Substitutions in a minibinder against a Listeria grayi MerR family regulator

The target was a MerR family transcriptional regulator from Listeria grayi, possibly a single domain of it.

Target sequence: MQLLLYVAKIEGQSHLKVLKMMNVKEISEMLQICTHTISYYDKEGLFPFIDRDEHGYRNFSEEDVYWVEFIRCMRSTHMPITELRKIAELFEEGRSTKEERRQIFENHRANLLQQKELIDIALRKLNEKFKILDNE

Starting binder sequence: SLKTLEFMIETFADNEDATPEERQALMELMARALERISPEDIAQLRRMVEEILAADPSKRESLRPLEEMLERMEEAARQ

A model of the two together, with the target as the first chain:
Amino acid sequence: MQLLLYVAKIEGQSHLKVLKMMNVKEISEMLQICTHTISYYDKEGLFPFIDRDEHGYRNFSEEDVYWVEFIRCMRSTHMPITELRKIAELFEEGRSTKEERRQIFENHRANLLQQKELIDIALRKLNEKFKILDNE
Amino acid sequence: SLKTLEFMIETFADNEDATPEERQALMELMARALERISPEDIAQLRRMVEEILAADPSKRESLRPLEEMLERMEEAARQ
Repeated sequence: MQLLLYVAKIEGQSHLKVLKMMNVKEISEMLQICTHTISYYDKEGLFPFIDRDEHGYRNFSEEDVYWVEFIRCMRSTHMPITELRKIAELFEEGRSTKEERRQIFENHRANLLQQKELIDIALRKLNEKFKILDNE
Repeated sequence: SLKTLEFMIETFADNEDATPEERQALMELMARALERISPEDIAQLRRMVEEILAADPSKRESLRPLEEMLERMEEAARQ
């Protein structure tokens, strides 16, 4: 959602001063992800195919924002960093790894469904507590 | 990067039942990225789409807009 809104804002500018390459600070501002978090993702090997400038700093293209948002989304659902690193490594190897990548994602989906069930149980118990507190 | 475009293409191909709005948004992002890459790299992406279709021909109609966009962008890049 935010990526799409940001992209629409850039398209409204009459001068093509759209940033084609962005540093960590610019990505941080665009996506509202603190620079520490983006730098951590980089340190953990989640950006193996994203370019570096002549000083060794990451140089993100506009489309690379899509990958950063993908990482953010998976992290927001608590996908382990180690699993995301494996996904990035397998994807860099090519399409031959698609089934292995599918299995990793399917495992995460199963974990989320299990957590959703536990959350539902906890919410029911809290609702029972609220009935007592509302008393009476 | 060209690898990120490959990720976006694979995502597009794997999510045929996404909403038209989601599919269009991804197509627009790819189109802007394609303006910055060489016709040779665009041709590589076209070959990737051909490989996807060879493995699963049922995706032809859902991938047609992407195929047409890649063709147009390659032609434009060669001029």

All structures and outcomes described here are a model's predictions, plausible but never checked by measurement.

The first step changed binder Lys3 to Arg, Ala25 to Trp and Arg36 to Glu. Computed binding went down sharply, and the binder could not be placed reliably. Lys3 had rested against target Phe49, Phe91 and Glu92, while Ala25 had no stable contact. Arg36 had formed a salt bridge with target Glu63, so reversing its charge may have introduced repulsion. The starting design remained the incumbent.

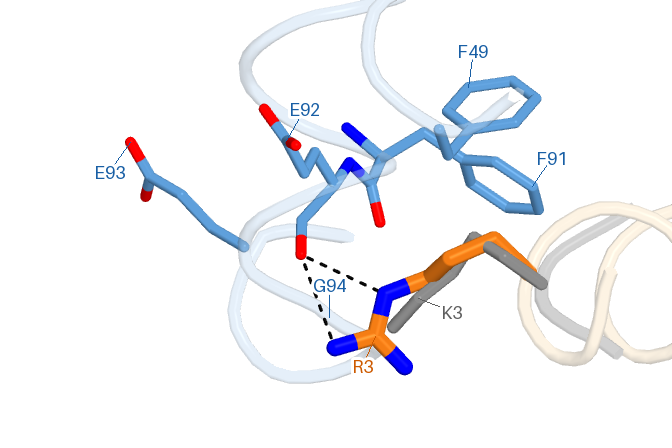
Lys3 to Arg near target Phe49, Phe91 and Glu92, with the old side chain gray, the new one orange and target residues blue. In every panel, a dashed line is a polar contact in that particular model; the description keeps to bonds found in a majority of the models.

Binder Leu70 to Ile, tried alone, was predicted to be harmless but no help, and was not kept. Neither side chain at this fourth-helix position engaged the target, consistent with a conservative swap away from the interface.

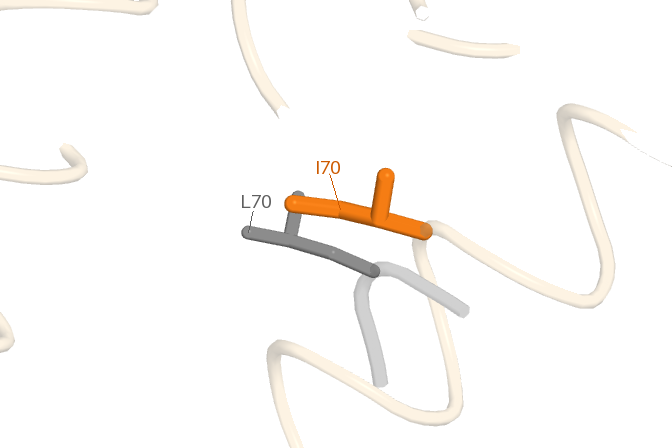
Leu70 to Ile, with no target residue near enough to draw.

Next came binder Leu26 to Ile and Ala55 to Glu, a pair predicted to bind better. In the second helix, Ile26 kept leucine's contact with target Tyr66 and added target Leu3. In the third, Glu55 formed a salt bridge with target Arg95 that alanine could not make. Binder Glu51 also paired with Arg95, although binder Asp14 lost its bridge to target Lys98. Either packing or charge pairing could explain the gain, and both substitutions entered the incumbent.

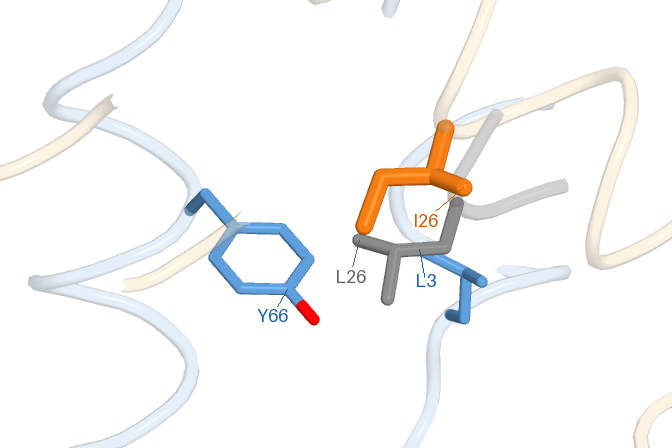
Leu26 to Ile beside target Leu3 and Tyr66.

Changing binder Lys3 to Tyr and Glu28 to Leu was computed to be unfavorable. Tyr3 kept lysine's packing partners but lost its hydrogen bonds to the backbone of target Phe91 and Glu92. Leu28 removed a negative charge near target Glu11 and lay against that residue and target Val7, which looked useful, so position 3 was the likelier cause. The incumbent stayed.

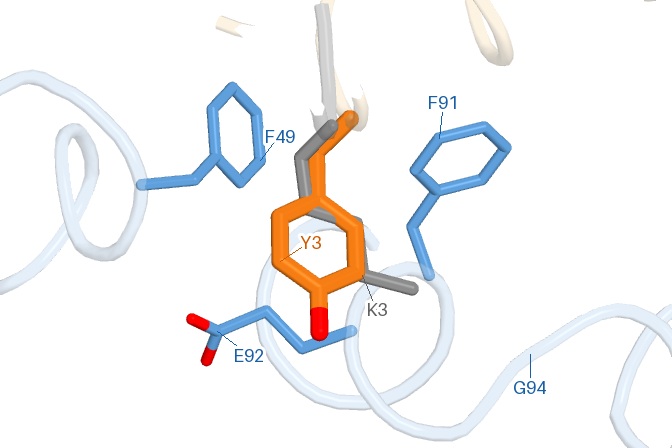
Lys3 to Tyr among target Phe49, Phe91 and Glu92.

With binder Arg36 to Tyr and Met48 to Asn, computed binding was essentially unchanged. Tyr36 traded the salt bridge with target Glu63 for hydrogen bonds to the backbone of target Lys17 and Val18 and packing against Val18 and Leu19. Asn48 lost methionine's contact with target Arg95. Gains and losses may have canceled, and neither substitution was adopted.

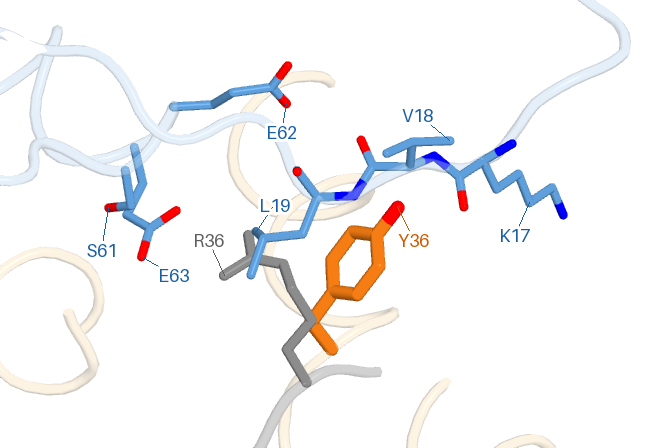
Arg36 to Tyr near target Lys17, Val18, Leu19 and Glu63.

The next step, binder Lys3 to Val, Ala25 to Val and Arg36 to Ala, was predicted to bind worse. Val3 still touched target Phe49 and Phe91 but had no amine to reach the backbone. Ala36 met target Leu19 and gave up the Glu63 salt bridge. Val25 added target Leu4 to the Val7 contact that alanine made in the incumbent. The lost polar bonds probably outweighed the extra packing, and the variant was dropped.

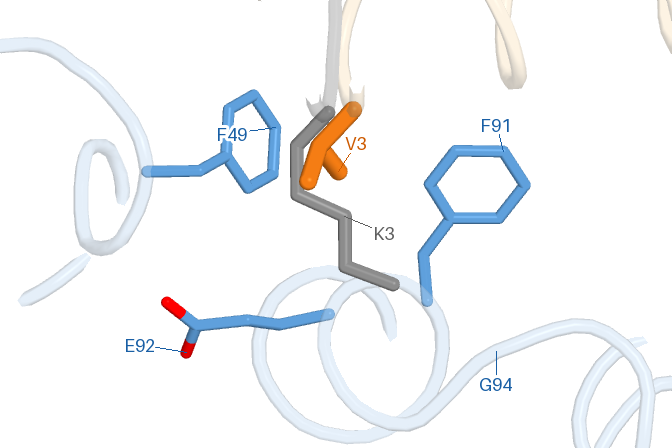
Lys3 to Val near target Phe49, Phe91 and Glu92.

Binder Lys3 to Thr with Leu29 to Trp was predicted to be harmful. Thr3, like valine, lacked the backbone hydrogen bonds. Trp29 left leucine's site against target Tyr6, Glu62 and Glu63 for target Leu4, Val7, Ala8, Glu11 and Tyr66. Touching more of the target did not rescue the pair, and the incumbent held.

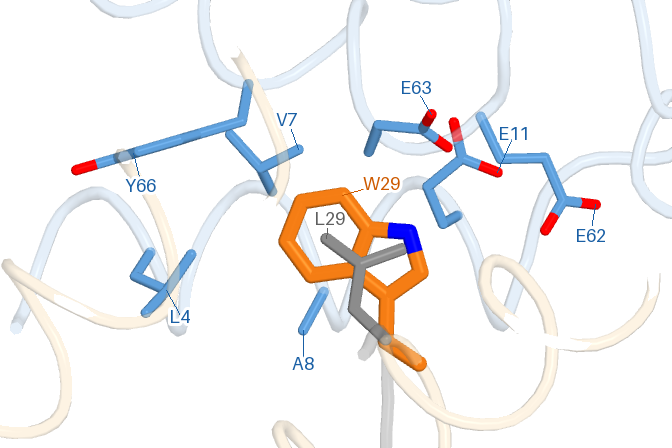
Leu29 to Trp near target Val7, Glu11, Glu62 and Tyr66.

Binder Thr4 to Arg and Phe7 to Leu, both in the first helix, were computed to be strongly unfavorable, leaving no dependable model of the complex. Thr4 had hydrogen-bonded to target Asp64, and Phe7 had nestled among target Tyr66, Trp67, Phe70 and Phe91. Arginine may have been too large for the first site, or leucine too small for the aromatic pocket. Both were discarded.

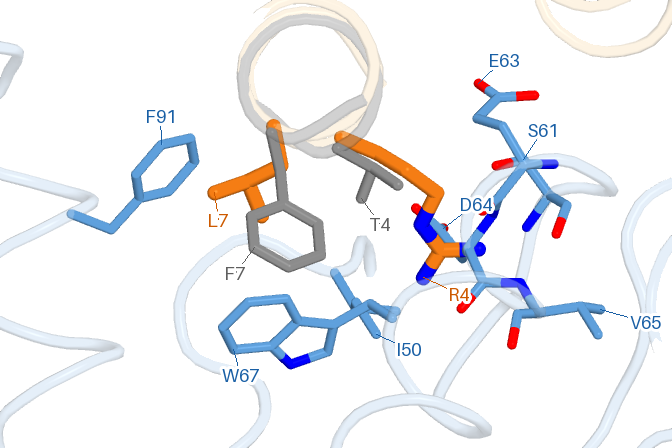
Thr4 to Arg and Phe7 to Leu, laid onto the earlier pose near target Asp64, Trp67 and Phe91.

After binder Ser1 to Thr, Leu29 to Ala and Arg32 to Lys, computed binding went down. Thr1 kept the main-chain hydrogen bonds to target Ser61, Glu63 and Asp64, but lost serine's side-chain bonds to Asp64 and the backbone of target Phe49. Ala29 touched only target Tyr66. Lys32 preserved the salt bridge with target Glu62, making the other two substitutions likelier causes. None was kept.

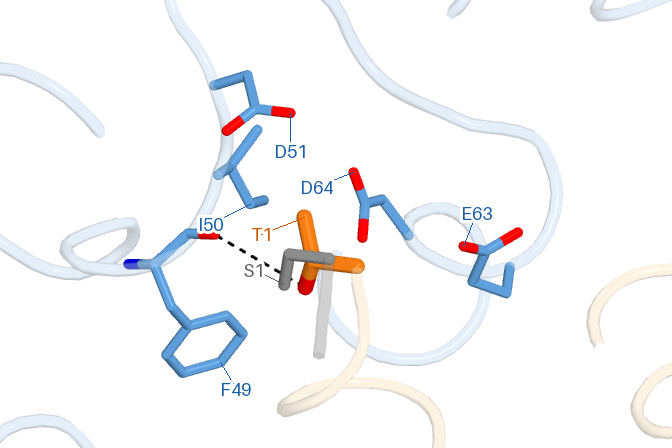
Ser1 to Thr beside target Phe49, Glu63 and Asp64.

The following step made binder Thr4 to Gly, Pro20 to Glu and Ile26 to Leu, and was predicted to bind worse. Gly4 only grazed the target and had no hydroxyl for target Asp64; glycine also tends to weaken helices. Position 20 stayed clear of the interface, while Leu26 kept target Tyr66 and exchanged target Leu3 for Leu4. Glycine was a plausible cause, though not isolated. The incumbent was retained.

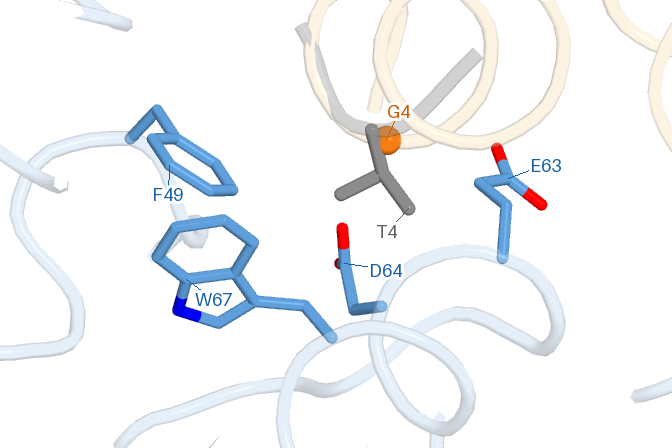
Thr4 to Gly near target Glu63 and Asp64.

For binder Ala25 to Leu and Ala33 to Glu, computed binding fell steeply and the binder's position became uncertain. The alanines had sat against target Val7 and Glu63, respectively. Larger side chains may have crowded these sites, and Glu33 would have put one acid next to another. The pair was rejected.

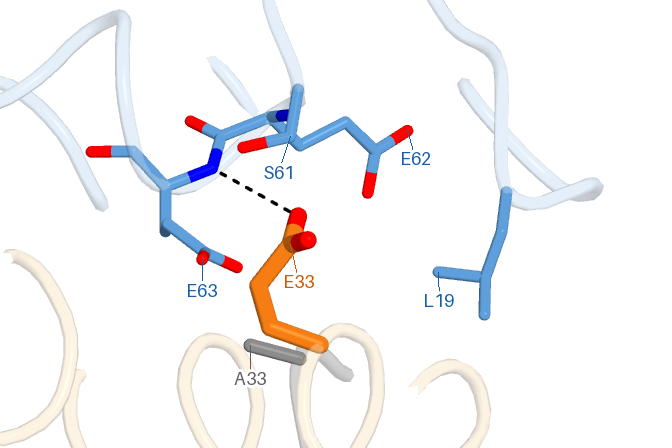
Ala33 to Glu near target Glu62 and Glu63.

Binder Lys3 to His, Glu10 to Met and Ala25 to Leu together were predicted to be very harmful, with no trustworthy arrangement emerging. Methionine could not replace the salt bridges from Glu10 to target Arg95 and Arg101. The other two positions had already figured in unfavorable variants, so the cause was ambiguous. The incumbent stood.

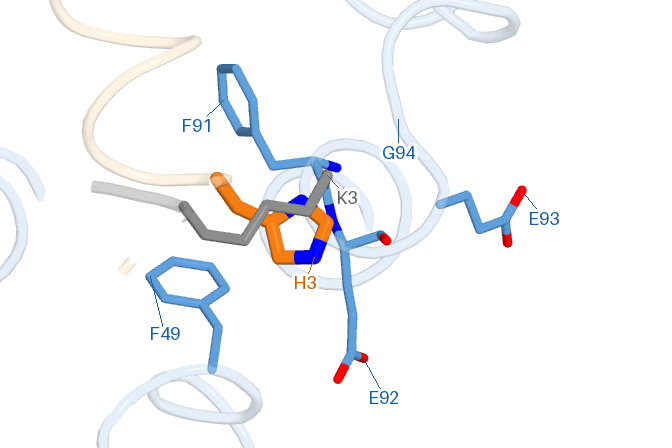
Lys3 to His near target Phe49, Phe91 and Glu92.

Binder Ala18 to Leu, in a loop, made little difference to computed binding. Alanine had no lasting contact, and leucine only brushed target Leu4, probably burying too little surface to matter. It was not carried forward.

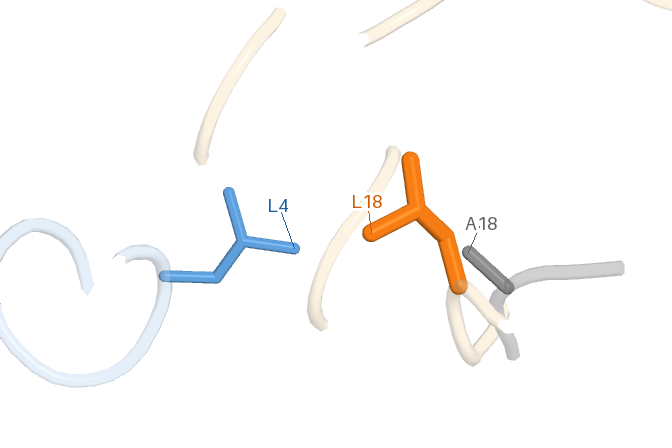
Ala18 to Leu near target Leu4.

Binder Glu28 to Arg with Leu29 to Lys was computed to be unfavorable. Arg28 removed the like-charge pairing with target Glu11 but formed no salt bridge in its place. Lys29 abandoned leucine's packing and merely skimmed target Tyr66. Nearby acids did not guarantee partners for positive side chains, and the variant was set aside.

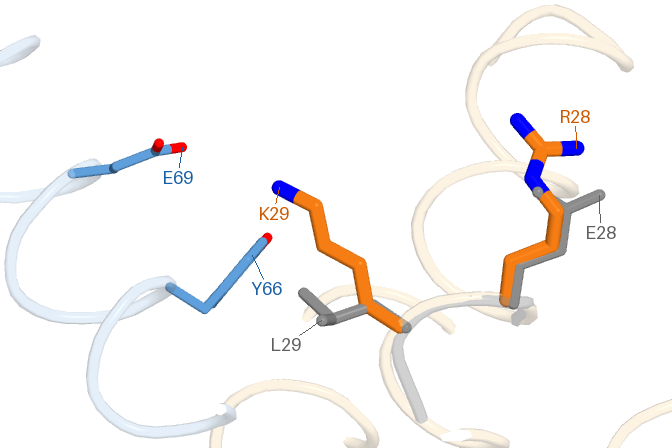
Leu29 to Lys and Glu28 to Arg near target Tyr66 and Glu69, with the old binder laid onto the new pose.

Binder Thr4 to Ser, on its own, was predicted to be helpful. Serine kept the hydrogen bond to target Asp64 and the packing against target Glu63 and Asp64. Elsewhere, binder Leu5 met Glu63 and binder Glu28 no longer lay close to target Glu11. The local contacts did not explain the gain, although shedding a methyl group may have eased the fit. Ser4 joined the incumbent.

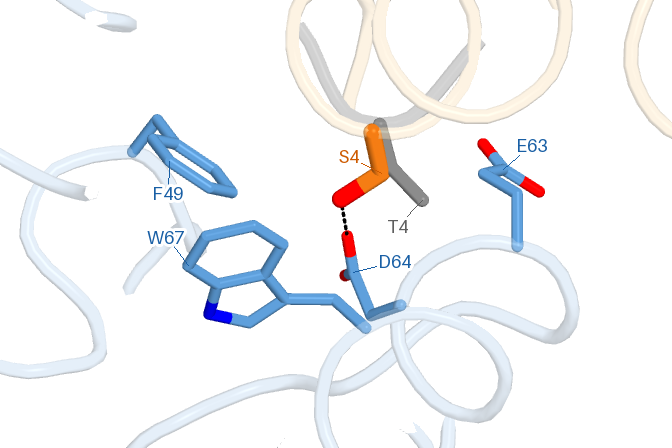
Thr4 to Ser beside target Glu63 and Asp64.

With binder Phe7 to Asn, Ala25 to Arg and Glu55 to Ile, the design was predicted to bind much worse and could not be reliably positioned. Asparagine offered a small polar group to the aromatic pocket, arginine added bulk near target Ala8, and isoleucine removed the acid that by then paired with target Arg95 and Lys98. Any of these could have contributed, and none was kept.

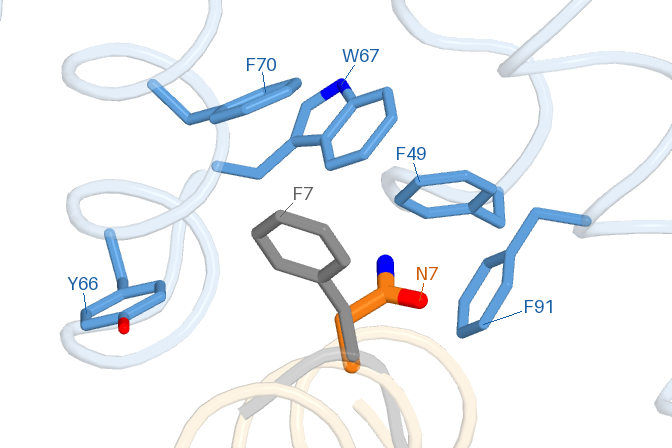
Phe7 to Asn, laid onto the earlier pose among target Tyr66, Trp67, Phe70 and Phe91.

The next step changed binder Met27 to Leu, Glu28 to Ile and Leu70 to Ile, and computed binding went up. Glu28 had lacked a stable partner, whereas Ile28 settled against target Val7 and Glu11. Neighboring binder residues Glu22, Ala25 and Ile26 gained contacts with target Leu4, Val7 and Tyr66, respectively. Positions 27 and 70 remained off the interface, and Ile70 alone had been neutral. Hydrophobic packing at 28 was a plausible explanation, but was not separated from the other changes. All three entered the incumbent.

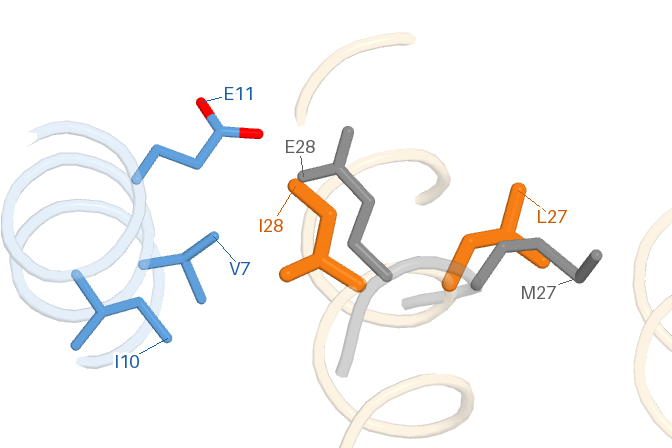
Glu28 to Ile and Met27 to Leu, shown with target Val7, Ile10 and Glu11.

Binder Ser1 to Gln, Glu10 to Gln and Glu55 to Lys were computed to be highly unfavorable, and no convincing complex resulted. The step replaced the small N-terminal hydrogen-bonding residue, neutralized the partner of target Arg95 and Arg101, and put a positive charge where target Arg95 and Lys98 had met an acid. Lost charge complementarity probably contributed. The incumbent was unchanged.

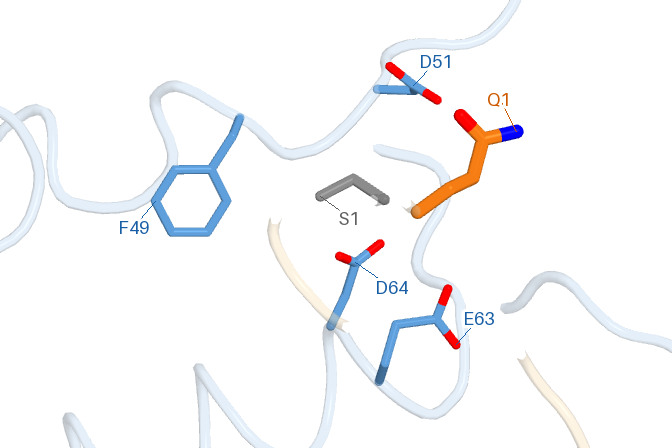
Ser1 to Gln, laid onto the earlier pose near target Phe49, Glu63 and Asp64.

Binder Lys3 to His with Phe7 to Arg was predicted to bind far worse, again without a clear placement. Histidine was probably too short to reproduce lysine's bond to the backbone of target Phe91, and arginine would have brought a charge into the aromatic pocket. Neither was adopted.

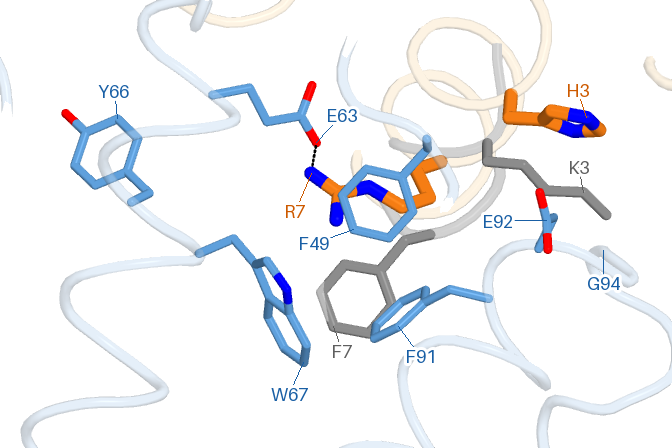
Phe7 to Arg and Lys3 to His near target Phe49, Tyr66, Trp67 and Phe91.

The best design overall carried Thr4 to Ser, Leu26 to Ile, Met27 to Leu, Glu28 to Ile, Ala55 to Glu and Leu70 to Ile. It was predicted to bind far better than the starting design, with a confidently modelled interface.

Final binder sequence: SLKSLEFMIETFADNEDATPEERQAILILMARALERISPEDIAQLRRMVEEILAEDPSKRESLRPLEEMIERMEEAARQ

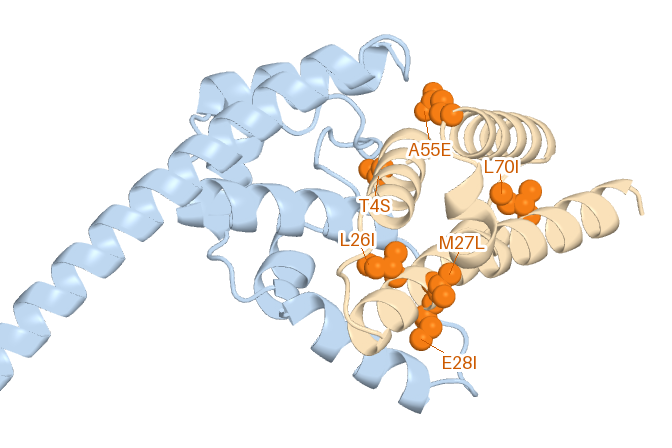
The final complex, with the target pale blue, the binder pale orange and side chains that differ from the start as orange spheres.

The predictions favored a first helix anchored by binder Phe7 among target Tyr66, Trp67, Phe70 and Phe91, with Lys3 lying along target Phe49 and Phe91 and bonding to the backbone. Every variant that replaced either was predicted to bind worse, though each carried other substitutions. At binder positions 1 and 4, the preference was for serine, whose small hydroxyl side chain bonded to target Asp64.

Along the second helix, the predictions favored medium-sized hydrophobic residues, Ile26, Ile28 and Leu29, against target Leu3, Tyr6, Val7 and Tyr66, with alanine retained at 25 and 33. They also favored matched charges: binder Glu10, Glu51 and Glu55 facing the target's basic Arg95, Lys98 and Arg101, and binder Arg32 and Arg36 facing target Glu62 and Glu63, although a variant with Tyr36 was tolerated. The changes to avoid, judging from combined substitutions, were added bulk at 4 or 25, glycine at 4, tiny, bulky or charged residues at 29, loss of the acids at 10 and 55, and new acids facing target Glu63.